Q: What surface does this nanobody cover on its target, the peptidase M20 dimerisation domain-containing protein of Homalodisca liturata?

The target sequence is: MASILSHAPRNPEVPIVAVENFLVELSPDKWYDVGAIVLSDIVRGLTLESFTQMTPVPSAIVAMAQEETPADYLTSAQGFKIPIGSLMASNLHVHPSEWHQAMTGVSRREMILLAARSLVNIYKNSLL

The starting nanobody is: EVQLVESGGGLVQAGGSLRLSCVASGIDHDLDYAAWYRQPPGNERDWVATILRKTITYADSVKGRFTVSRDNAKNTLYLQMNSLEPEDTATYYCWDMREEIWGQGTLVTVSS

Here is the predicted structure of the unmutated complex.
Amino acid sequence: MASILSHAPRNPEVPIVAVENFLVELSPDKWYDVGAIVLSDIVRGLTLESFTQMTPVPSAIVAMAQEETPADYLTSAQGFKIPIGSLMASNLHVHPSEWHQAMTGVSRREMILLAARSLVNIYKNSLL
Amino acid sequence: EVQLVESGGGLVQAGGSLRLSCVASGIDHDLDYAAWYRQPPGNERDWVATILRKTITYADSVKGRFTVSRDNAKNTLYLQMNSLEPEDTATYYCWDMREEIWGQGTLVTVSS
């Protein structure tokens, strides 16, 4: 979030939207990739989120990424040194941008569009 | 400023051989998690081979004909292509998984 805000003069009357993916372990050895879409409206003091559907990530892929990532790197909240998407794409034999589609039949673009549509309505309701 | 530059492409007769190079600059790591892809004319970019540290895997269509190797001292990934077929005609790209970057590609044309 902070790095997205660094490069241009901001019009504070316009909300800022950012997208970021992360892994979550919902139960032992059950890992999922999730996209968060975050809206920050500084003028109104609002921070709102919507999330994509989850995409399962095999535990073997997570283990590989963890093996290549020192423990102190993970605790710094920087994520894995090798992006999960690259490992997934290699495992599925697809282009790096297509692994969500390959796993679920739904593209990352479609997942993000649905979550963004949700966020628009959440934002409208917060203004009531 | 990380950059990958592929080279070694060209025109070759069916049954011939080429060795592609992918030289990395501006990276602070080895090319130990990387892949080769290729894009045939008018088609999507297809997976060719992957190196994950010590493990190398190949697409079925290139197994036994293509070999991946690397030279860490030169920050270079290689693709040795033997017994080339017209279906191998494509622009070949390397991909670094750590930085998630592509090179600009090198064209391989295999004539029958």

A: It covers parts of two helices and the nearby loops. Target Met64, Ile82 and Leu87 offer nonpolar surface beside acidic Glu67 and Glu68. Ser86 and Ser90 offer hydroxyls, and a loop runs from His93 to Pro96. Numbering is sequential along each chain, not by an antibody scheme. All structures and binding effects here are computed, and none is an experimental finding.

Q: The first trial changes the binder's leucine 52 to phenylalanine, arginine 53 to phenylalanine and arginine 98 to lysine. What happens?

A: In CDR2, Leu52 touches target Met64 and Arg53 forms a salt bridge with Glu68. In CDR3, Arg98 also pairs with Glu68 and rests against Ile82. The variant is predicted to bind far more weakly, and cannot be placed reliably on the target. Disturbing both salt bridges may be responsible.

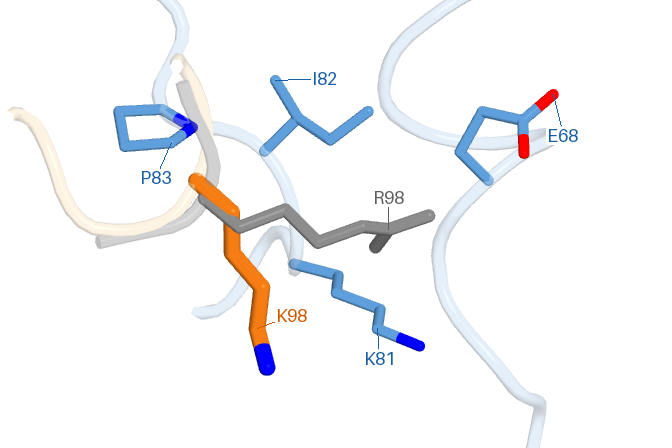
Arginine 98 to lysine near Glu68, Lys81, Ile82 and Pro83, with the old side chain gray, the new one orange and target residues blue. Each close-up shows one of several predicted models, with close polar atoms joined by dashes; the text follows the consensus of the predictions, so the two can differ.

Q: What about tyrosine 33 to phenylalanine, threonine 50 to aspartate and arginine 53 to leucine?

A: Tyr33, in CDR1, hydrogen-bonds to target Glu68 and touches Ile82 and Leu87. Thr50, in CDR2, hydrogen-bonds to Ser90, and Arg53 pairs with Glu68. This is a large predicted loss, so the start remains the running best. The binding geometry is uncertain, but neither phenylalanine nor leucine can give Glu68 a polar partner.

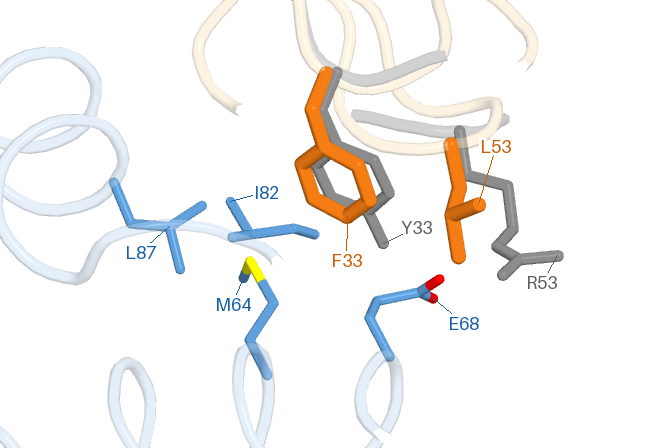
Tyrosine 33 to phenylalanine and arginine 53 to leucine, overlaid on the earlier pose near Met64, Glu68, Ile82 and Leu87.

Q: And threonine 50 to glutamine alone?

A: Thr50 sits against target Ser90 and hydrogen-bonds to it. The swap is expected to enhance affinity and joins the running best. Gln50 keeps those contacts and adds a hydrogen bond to the Ser90 backbone, probably because its longer side chain puts an amide within reach. Binder Met97 now touches Ser90 too, and Glu100 hydrogen-bonds to Ser86.

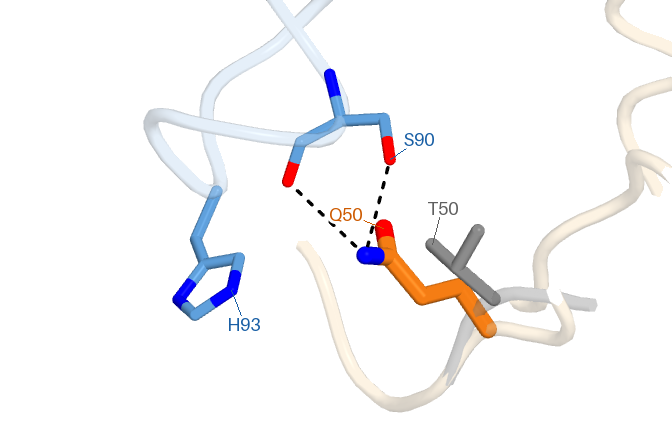
Threonine 50 to glutamine near Ser90 and His93.

Q: Next come glutamine 50 to asparagine, methionine 97 to tryptophan and glutamate 100 to phenylalanine.

A: Gln50 holds target Ser90. In CDR3, Met97 lies against Ser86 and Ser90, its backbone hydrogen-bonded to Ser86, while Glu100 touches Pro83 and bonds to Ser86. The variant scores far below the running best, with no dependable placement. A shorter amide and two bulky rings may fit these serines poorly.

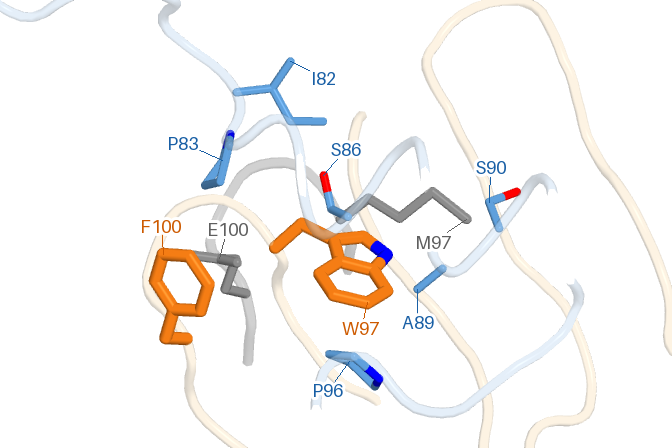
Methionine 97 to tryptophan and glutamate 100 to phenylalanine near Pro83, Ser86 and Ser90.

Q: How about tyrosine 33 to tryptophan, threonine 57 to asparagine and arginine 98 to glycine?

A: Tyr33 now touches target Met64 as well as Glu68, Ile82 and Leu87. Thr57, in CDR2, grazes His93, and Arg98 pairs with Glu68. Predicted affinity is about the same, so the running best stands. Trp33 covers the same patch without the hydrogen bond, while Asn57 and Gly98 make little or no contact. Gln50 loses one bond to Ser90, but binder Asp32 no longer sits near the like-charged Glu68, which may offset the losses.

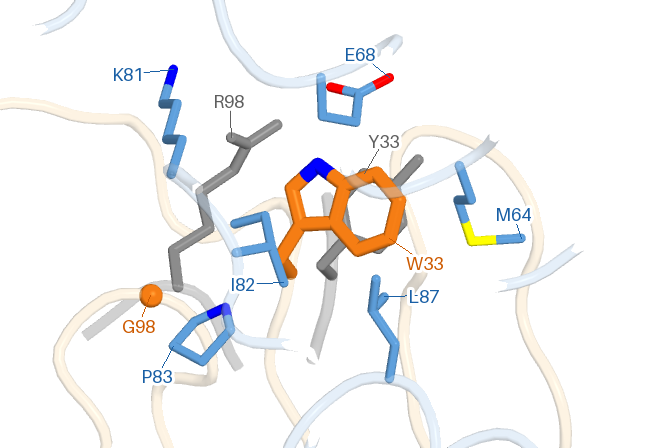
Tyrosine 33 to tryptophan and arginine 98 to glycine near Met64, Glu68, Ile82 and Leu87.

Q: What does leucine 52 to glutamine do?

A: In the running best, Leu52 only brushes target Ser90. Predicted binding is essentially unchanged, and leucine stays. Gln52 hydrogen-bonds to Ser90, but that may merely repay the cost of taking an amide out of water.

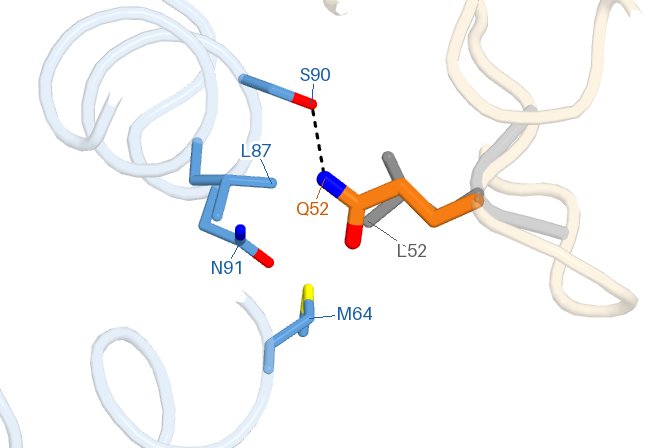
Leucine 52 to glutamine near Met64, Leu87, Ser90 and Asn91.

Q: And tyrosine 33 to lysine?

A: Tyr33 spans target Met64, Ile82 and Leu87 and hydrogen-bonds to Glu68. The swap is expected to reduce affinity sharply. Lys33 forms a salt bridge with Glu68 and still touches Ile82, and the Asp32 repulsion goes, but contact with Met64 and Leu87 is lost. A charged group may sit badly beside this nonpolar patch.

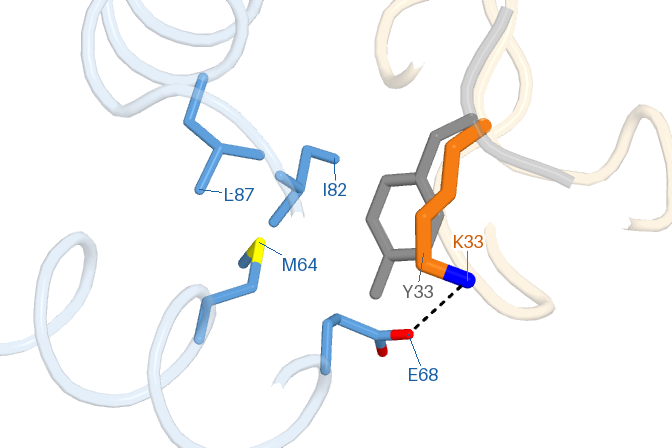
Tyrosine 33 to lysine near Met64, Glu68, Ile82 and Leu87.

Q: What follows from arginine 53 to threonine, methionine 97 to leucine and arginine 98 to phenylalanine?

A: Arg53 now pairs with both target Glu67 and Glu68, Arg98 pairs with Glu68, and Met97 lies along Ser86 and Ser90. This variant is expected to be a much weaker binder. Its position is unresolved, plausibly because the acidic pair loses both arginine partners.

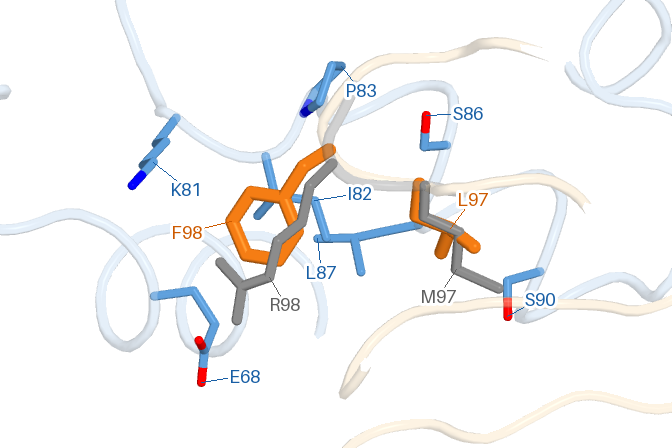
Methionine 97 to leucine and arginine 98 to phenylalanine near Glu68, Ile82, Ser86 and Ser90.

Q: Take tyrosine 33 to arginine, leucine 52 to valine and arginine 53 to tyrosine.

A: Tyr33 covers the target's nonpolar patch and bonds to Glu68, Leu52 skims Ser90, and Arg53 bridges the glutamates. The predicted loss is large, and no trustworthy complex emerges. An arginine at 33 apparently cannot stand in for the one at 53, at least in this combination.

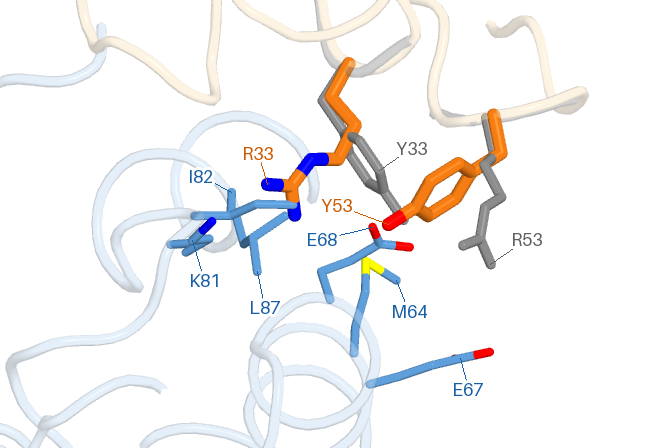
Tyrosine 33 to arginine and arginine 53 to tyrosine, overlaid on the earlier pose near Met64, Glu67, Glu68 and Ile82.

Q: What about methionine 97 to phenylalanine by itself?

A: Met97 contacts target Ser86 and Ser90, with a backbone hydrogen bond to Ser86. The variant is predicted to bind much more weakly. Phe97 keeps all of this, and binder Leu52 settles against Ser90, but Gln50 loses a bond to Ser90 and Tyr33 leaves Met64. The rigid ring may displace neighbours that flexible methionine accommodates.

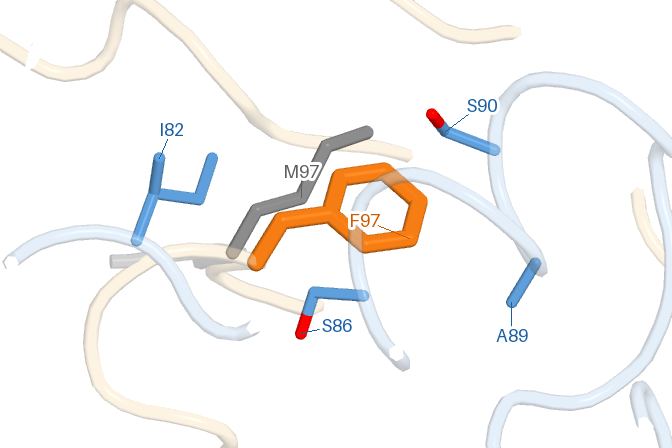
Methionine 97 to phenylalanine near Ile82, Ser86, Ala89 and Ser90.

Q: Now tyrosine 33 to glycine, glutamine 50 to arginine and leucine 52 to phenylalanine?

A: Tyr33 covers the nonpolar patch, Gln50 bonds twice to target Ser90, and Leu52 hardly reaches that serine. The set scores far below the running best. Gly33 makes no lasting contact, while Phe52 takes over Glu68, Ile82 and Leu87, and Met97 reaches the latter two. Arg50 bonds to Ser90 but misses its backbone. Refilling the patch seemingly does not make up for what is lost.

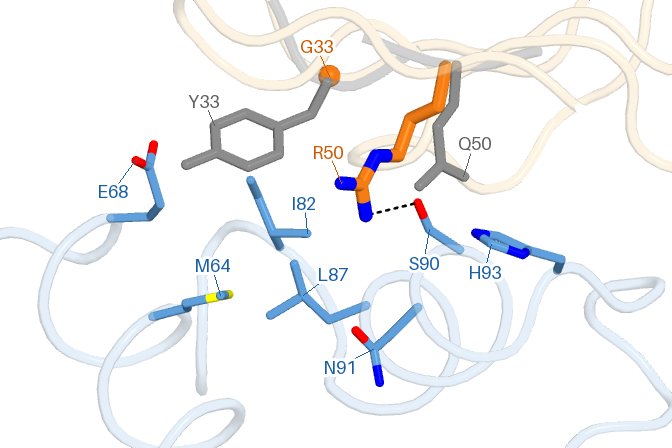
Glutamine 50 to arginine and tyrosine 33 to glycine near Glu68, Ile82, Leu87 and Ser90.

Q: How do tyrosine 33 to tryptophan, arginine 98 to phenylalanine and glutamate 100 to arginine fare?

A: Tyr33 and Arg98 both engage target Glu68 and Ile82, and Glu100 touches Pro83 and bonds to Ser86. Together the swaps are expected to reduce affinity. Trp33 keeps the nonpolar contacts, Phe98 rests on Lys81 and Ile82, and Arg100 retains only Pro83. The Asp32 repulsion goes, but so do polar bonds to Glu68 and Ser86. Trp33 was tolerated earlier, so suspicion leans toward the other two swaps.

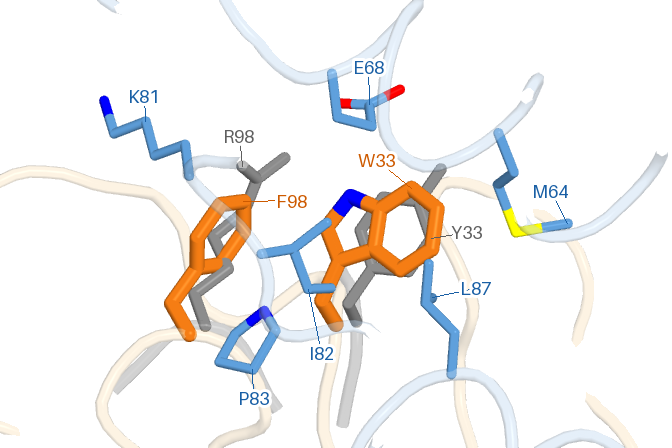
Tyrosine 33 to tryptophan and arginine 98 to phenylalanine near Glu68, Lys81, Ile82 and Leu87.

Q: And aspartate 28 to asparagine, tyrosine 33 to asparagine and arginine 98 to threonine?

A: Asp28, in CDR1, has no lasting target contact, while Tyr33 and Arg98 both engage Glu68 and Ile82. This is a predicted gain, and all three swaps enter the running best. Asn28 stays clear of the target, Asn33 touches Ile82, and Thr98 touches Lys81. Binder Leu52 now meets Met64 and Leu87, Arg53 lies against Met64 and Glu68, and the Asp32 repulsion disappears. Smaller side chains may let CDR2 settle closer, though no single swap can take the credit.

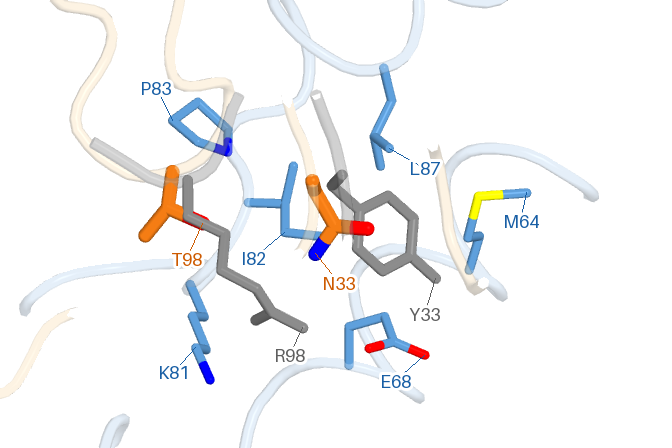
Tyrosine 33 to asparagine and arginine 98 to threonine near Met64, Glu68, Lys81 and Ile82.

Q: From there, what about glutamine 50 to tyrosine, leucine 52 to tyrosine and glutamate 100 to tryptophan?

A: Gln50 bonds to target Ser90, Leu52 touches Met64 and Leu87, and Glu100 meets Pro83 and Ser86. Predicted binding is far weaker, and the arrangement is uncertain. The large rings may crowd the interface and disrupt bonds to the serines.

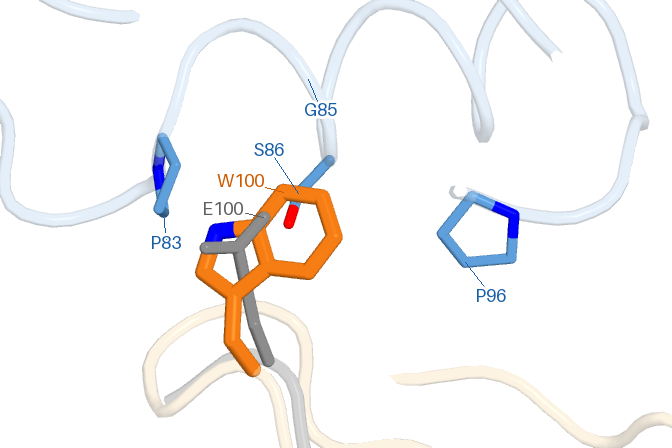
Glutamate 100 to tryptophan, overlaid on the earlier pose near Pro83, Gly85, Ser86 and Pro96.

Q: Consider leucine 52 to asparagine, arginine 53 to tyrosine and threonine 57 to valine.

A: Leu52 and Arg53 share target Met64, with Leu52 also on Leu87 and Arg53 bridging the glutamates. Thr57 grazes His93. The variant scores far below the running best and has no reliable fit. Giving up nonpolar contact and charge pairing together is a plausible cause.

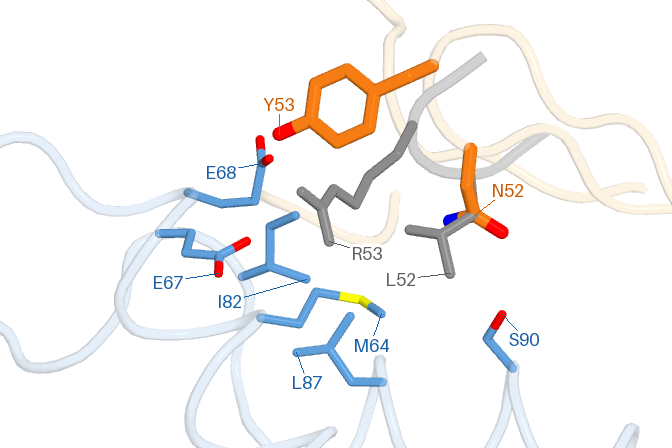
Arginine 53 to tyrosine and leucine 52 to asparagine, overlaid on the earlier pose near Met64, Glu67, Glu68 and Leu87.

Q: What of glutamine 50 to serine, leucine 52 to glycine and methionine 97 to tryptophan?

A: Gln50 and Met97 both meet target Ser90, and Leu52 covers Met64 and Leu87. A much weaker binder is expected, with its placement in doubt. Serine has less reach, glycine has no side chain, and tryptophan may bring the same crowding suspected for Phe97.

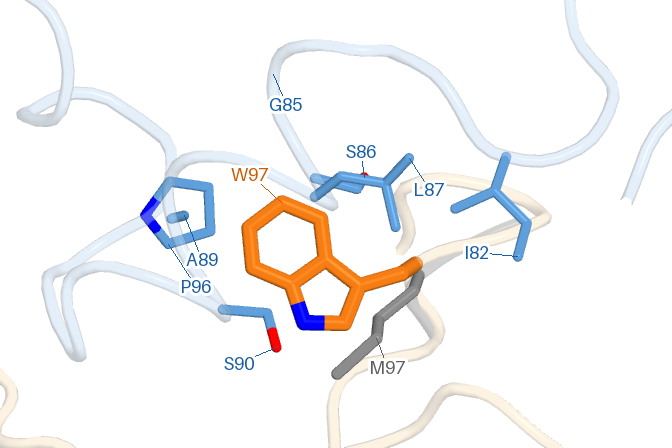
Methionine 97 to tryptophan, overlaid on the earlier pose near Ser86, Leu87, Ala89 and Ser90.

Q: And asparagine 33 to phenylalanine, arginine 53 to tyrosine and threonine 98 to phenylalanine?

A: Asn33 touches target Ile82, Thr98 touches Lys81, and Arg53 engages Met64 and both glutamates. Affinity is expected to fall steeply, and no convincing complex forms. These rings cannot replace Arg53's charge, which may explain the result.

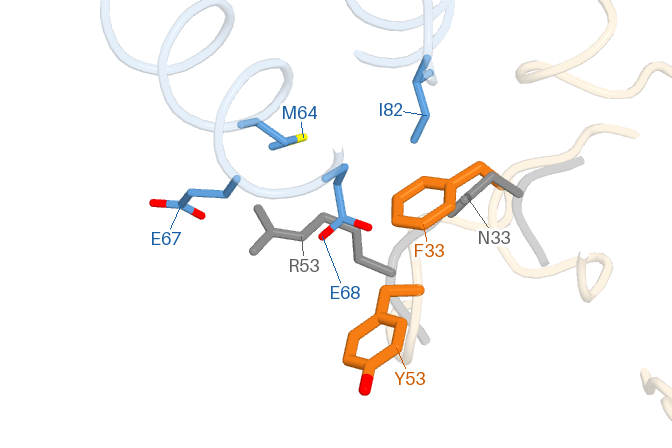
Arginine 53 to tyrosine and asparagine 33 to phenylalanine, overlaid on the earlier pose near Met64, Glu67, Glu68 and Ile82.

Q: What does asparagine 33 to valine do alone?

A: Asn33 touches only target Ile82. The swap brings a large predicted loss. Val33 still touches Ile82, but binder Leu52 loses Leu87 and Arg53 loses Met64. Valine's branching near the backbone may shift CDR2, so a contact that looks equivalent can be costly next door.

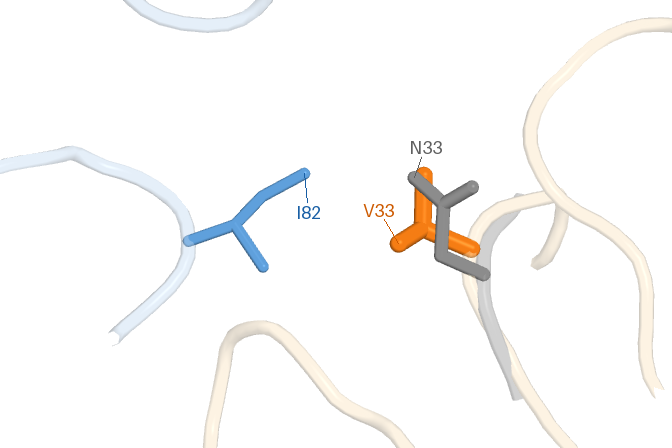
Asparagine 33 to valine beside Ile82.

Q: How about arginine 53 to phenylalanine, threonine 57 to glutamine and methionine 97 to phenylalanine?

A: Arg53 engages target Met64, Glu67 and Glu68, Thr57 skims His93, and Met97 lies along the serines. The variant is predicted to bind far more weakly, with no credible placement. Phe97 was already unfavorable alone, and losing the salt bridges probably adds to that.

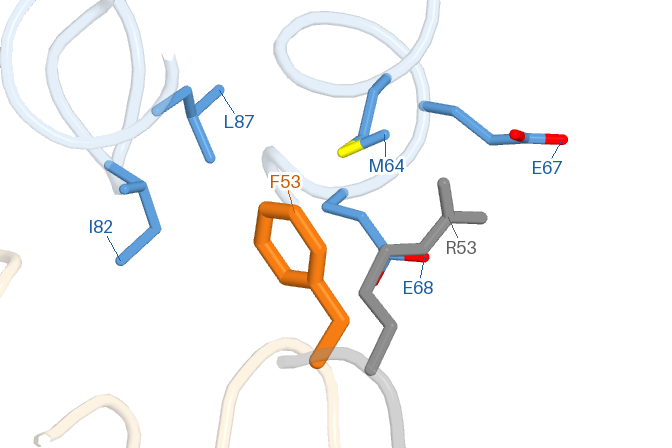
Arginine 53 to phenylalanine, overlaid on the earlier pose near Met64, Glu67, Glu68 and Leu87.

Q: Which design is best overall?

A: It carries aspartate 28 to asparagine, tyrosine 33 to asparagine, threonine 50 to glutamine and arginine 98 to threonine. It is predicted to bind far more tightly than the start, and its interface is modelled with confidence.

Its sequence is: EVQLVESGGGLVQAGGSLRLSCVASGINHDLDNAAWYRQPPGNERDWVAQILRKTITYADSVKGRFTVSRDNAKNTLYLQMNSLEPEDTATYYCWDMTEEIWGQGTLVTVSS

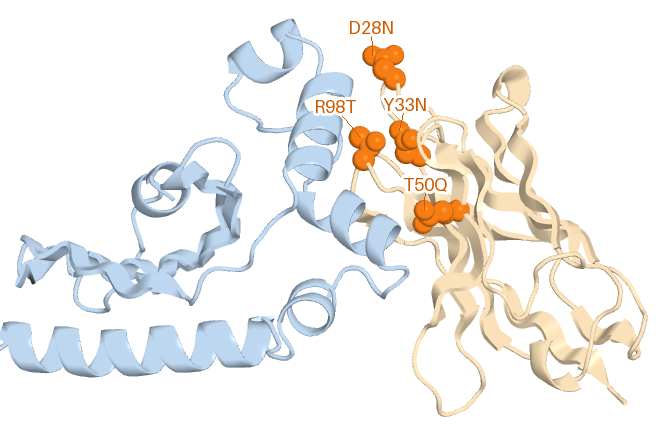
The whole final complex, with the target pale blue, the binder pale orange and side chains that differ from the start as orange spheres.

Q: So what does this target want from a binder?

A: The predictions favor glutamine at binder position 50, reaching target Ser90 and its backbone, and flexible methionine at 97 along Ser86 and Ser90. They favor arginine at 53 against Glu67 and Glu68: every variant lacking it fares far worse, though always with other swaps present. Small, polar Asn33 and Thr98, introduced together with Asn28, appear to let Leu52 and Arg53 cover Met64 and Leu87. Glu100 supplies a hydrogen bond to Ser86. Binder Tyr37, Arg45, Trp47, Trp95 and Trp102 hold the target's His93 to Pro96 loop, but their importance is untested.

The predictions argue against lysine or valine at 33, a ring at 97 and uncharged replacements at 53. They suggest judging each swap by what it does to its neighbours, since an added salt bridge or hydrogen bond does not by itself improve predicted binding.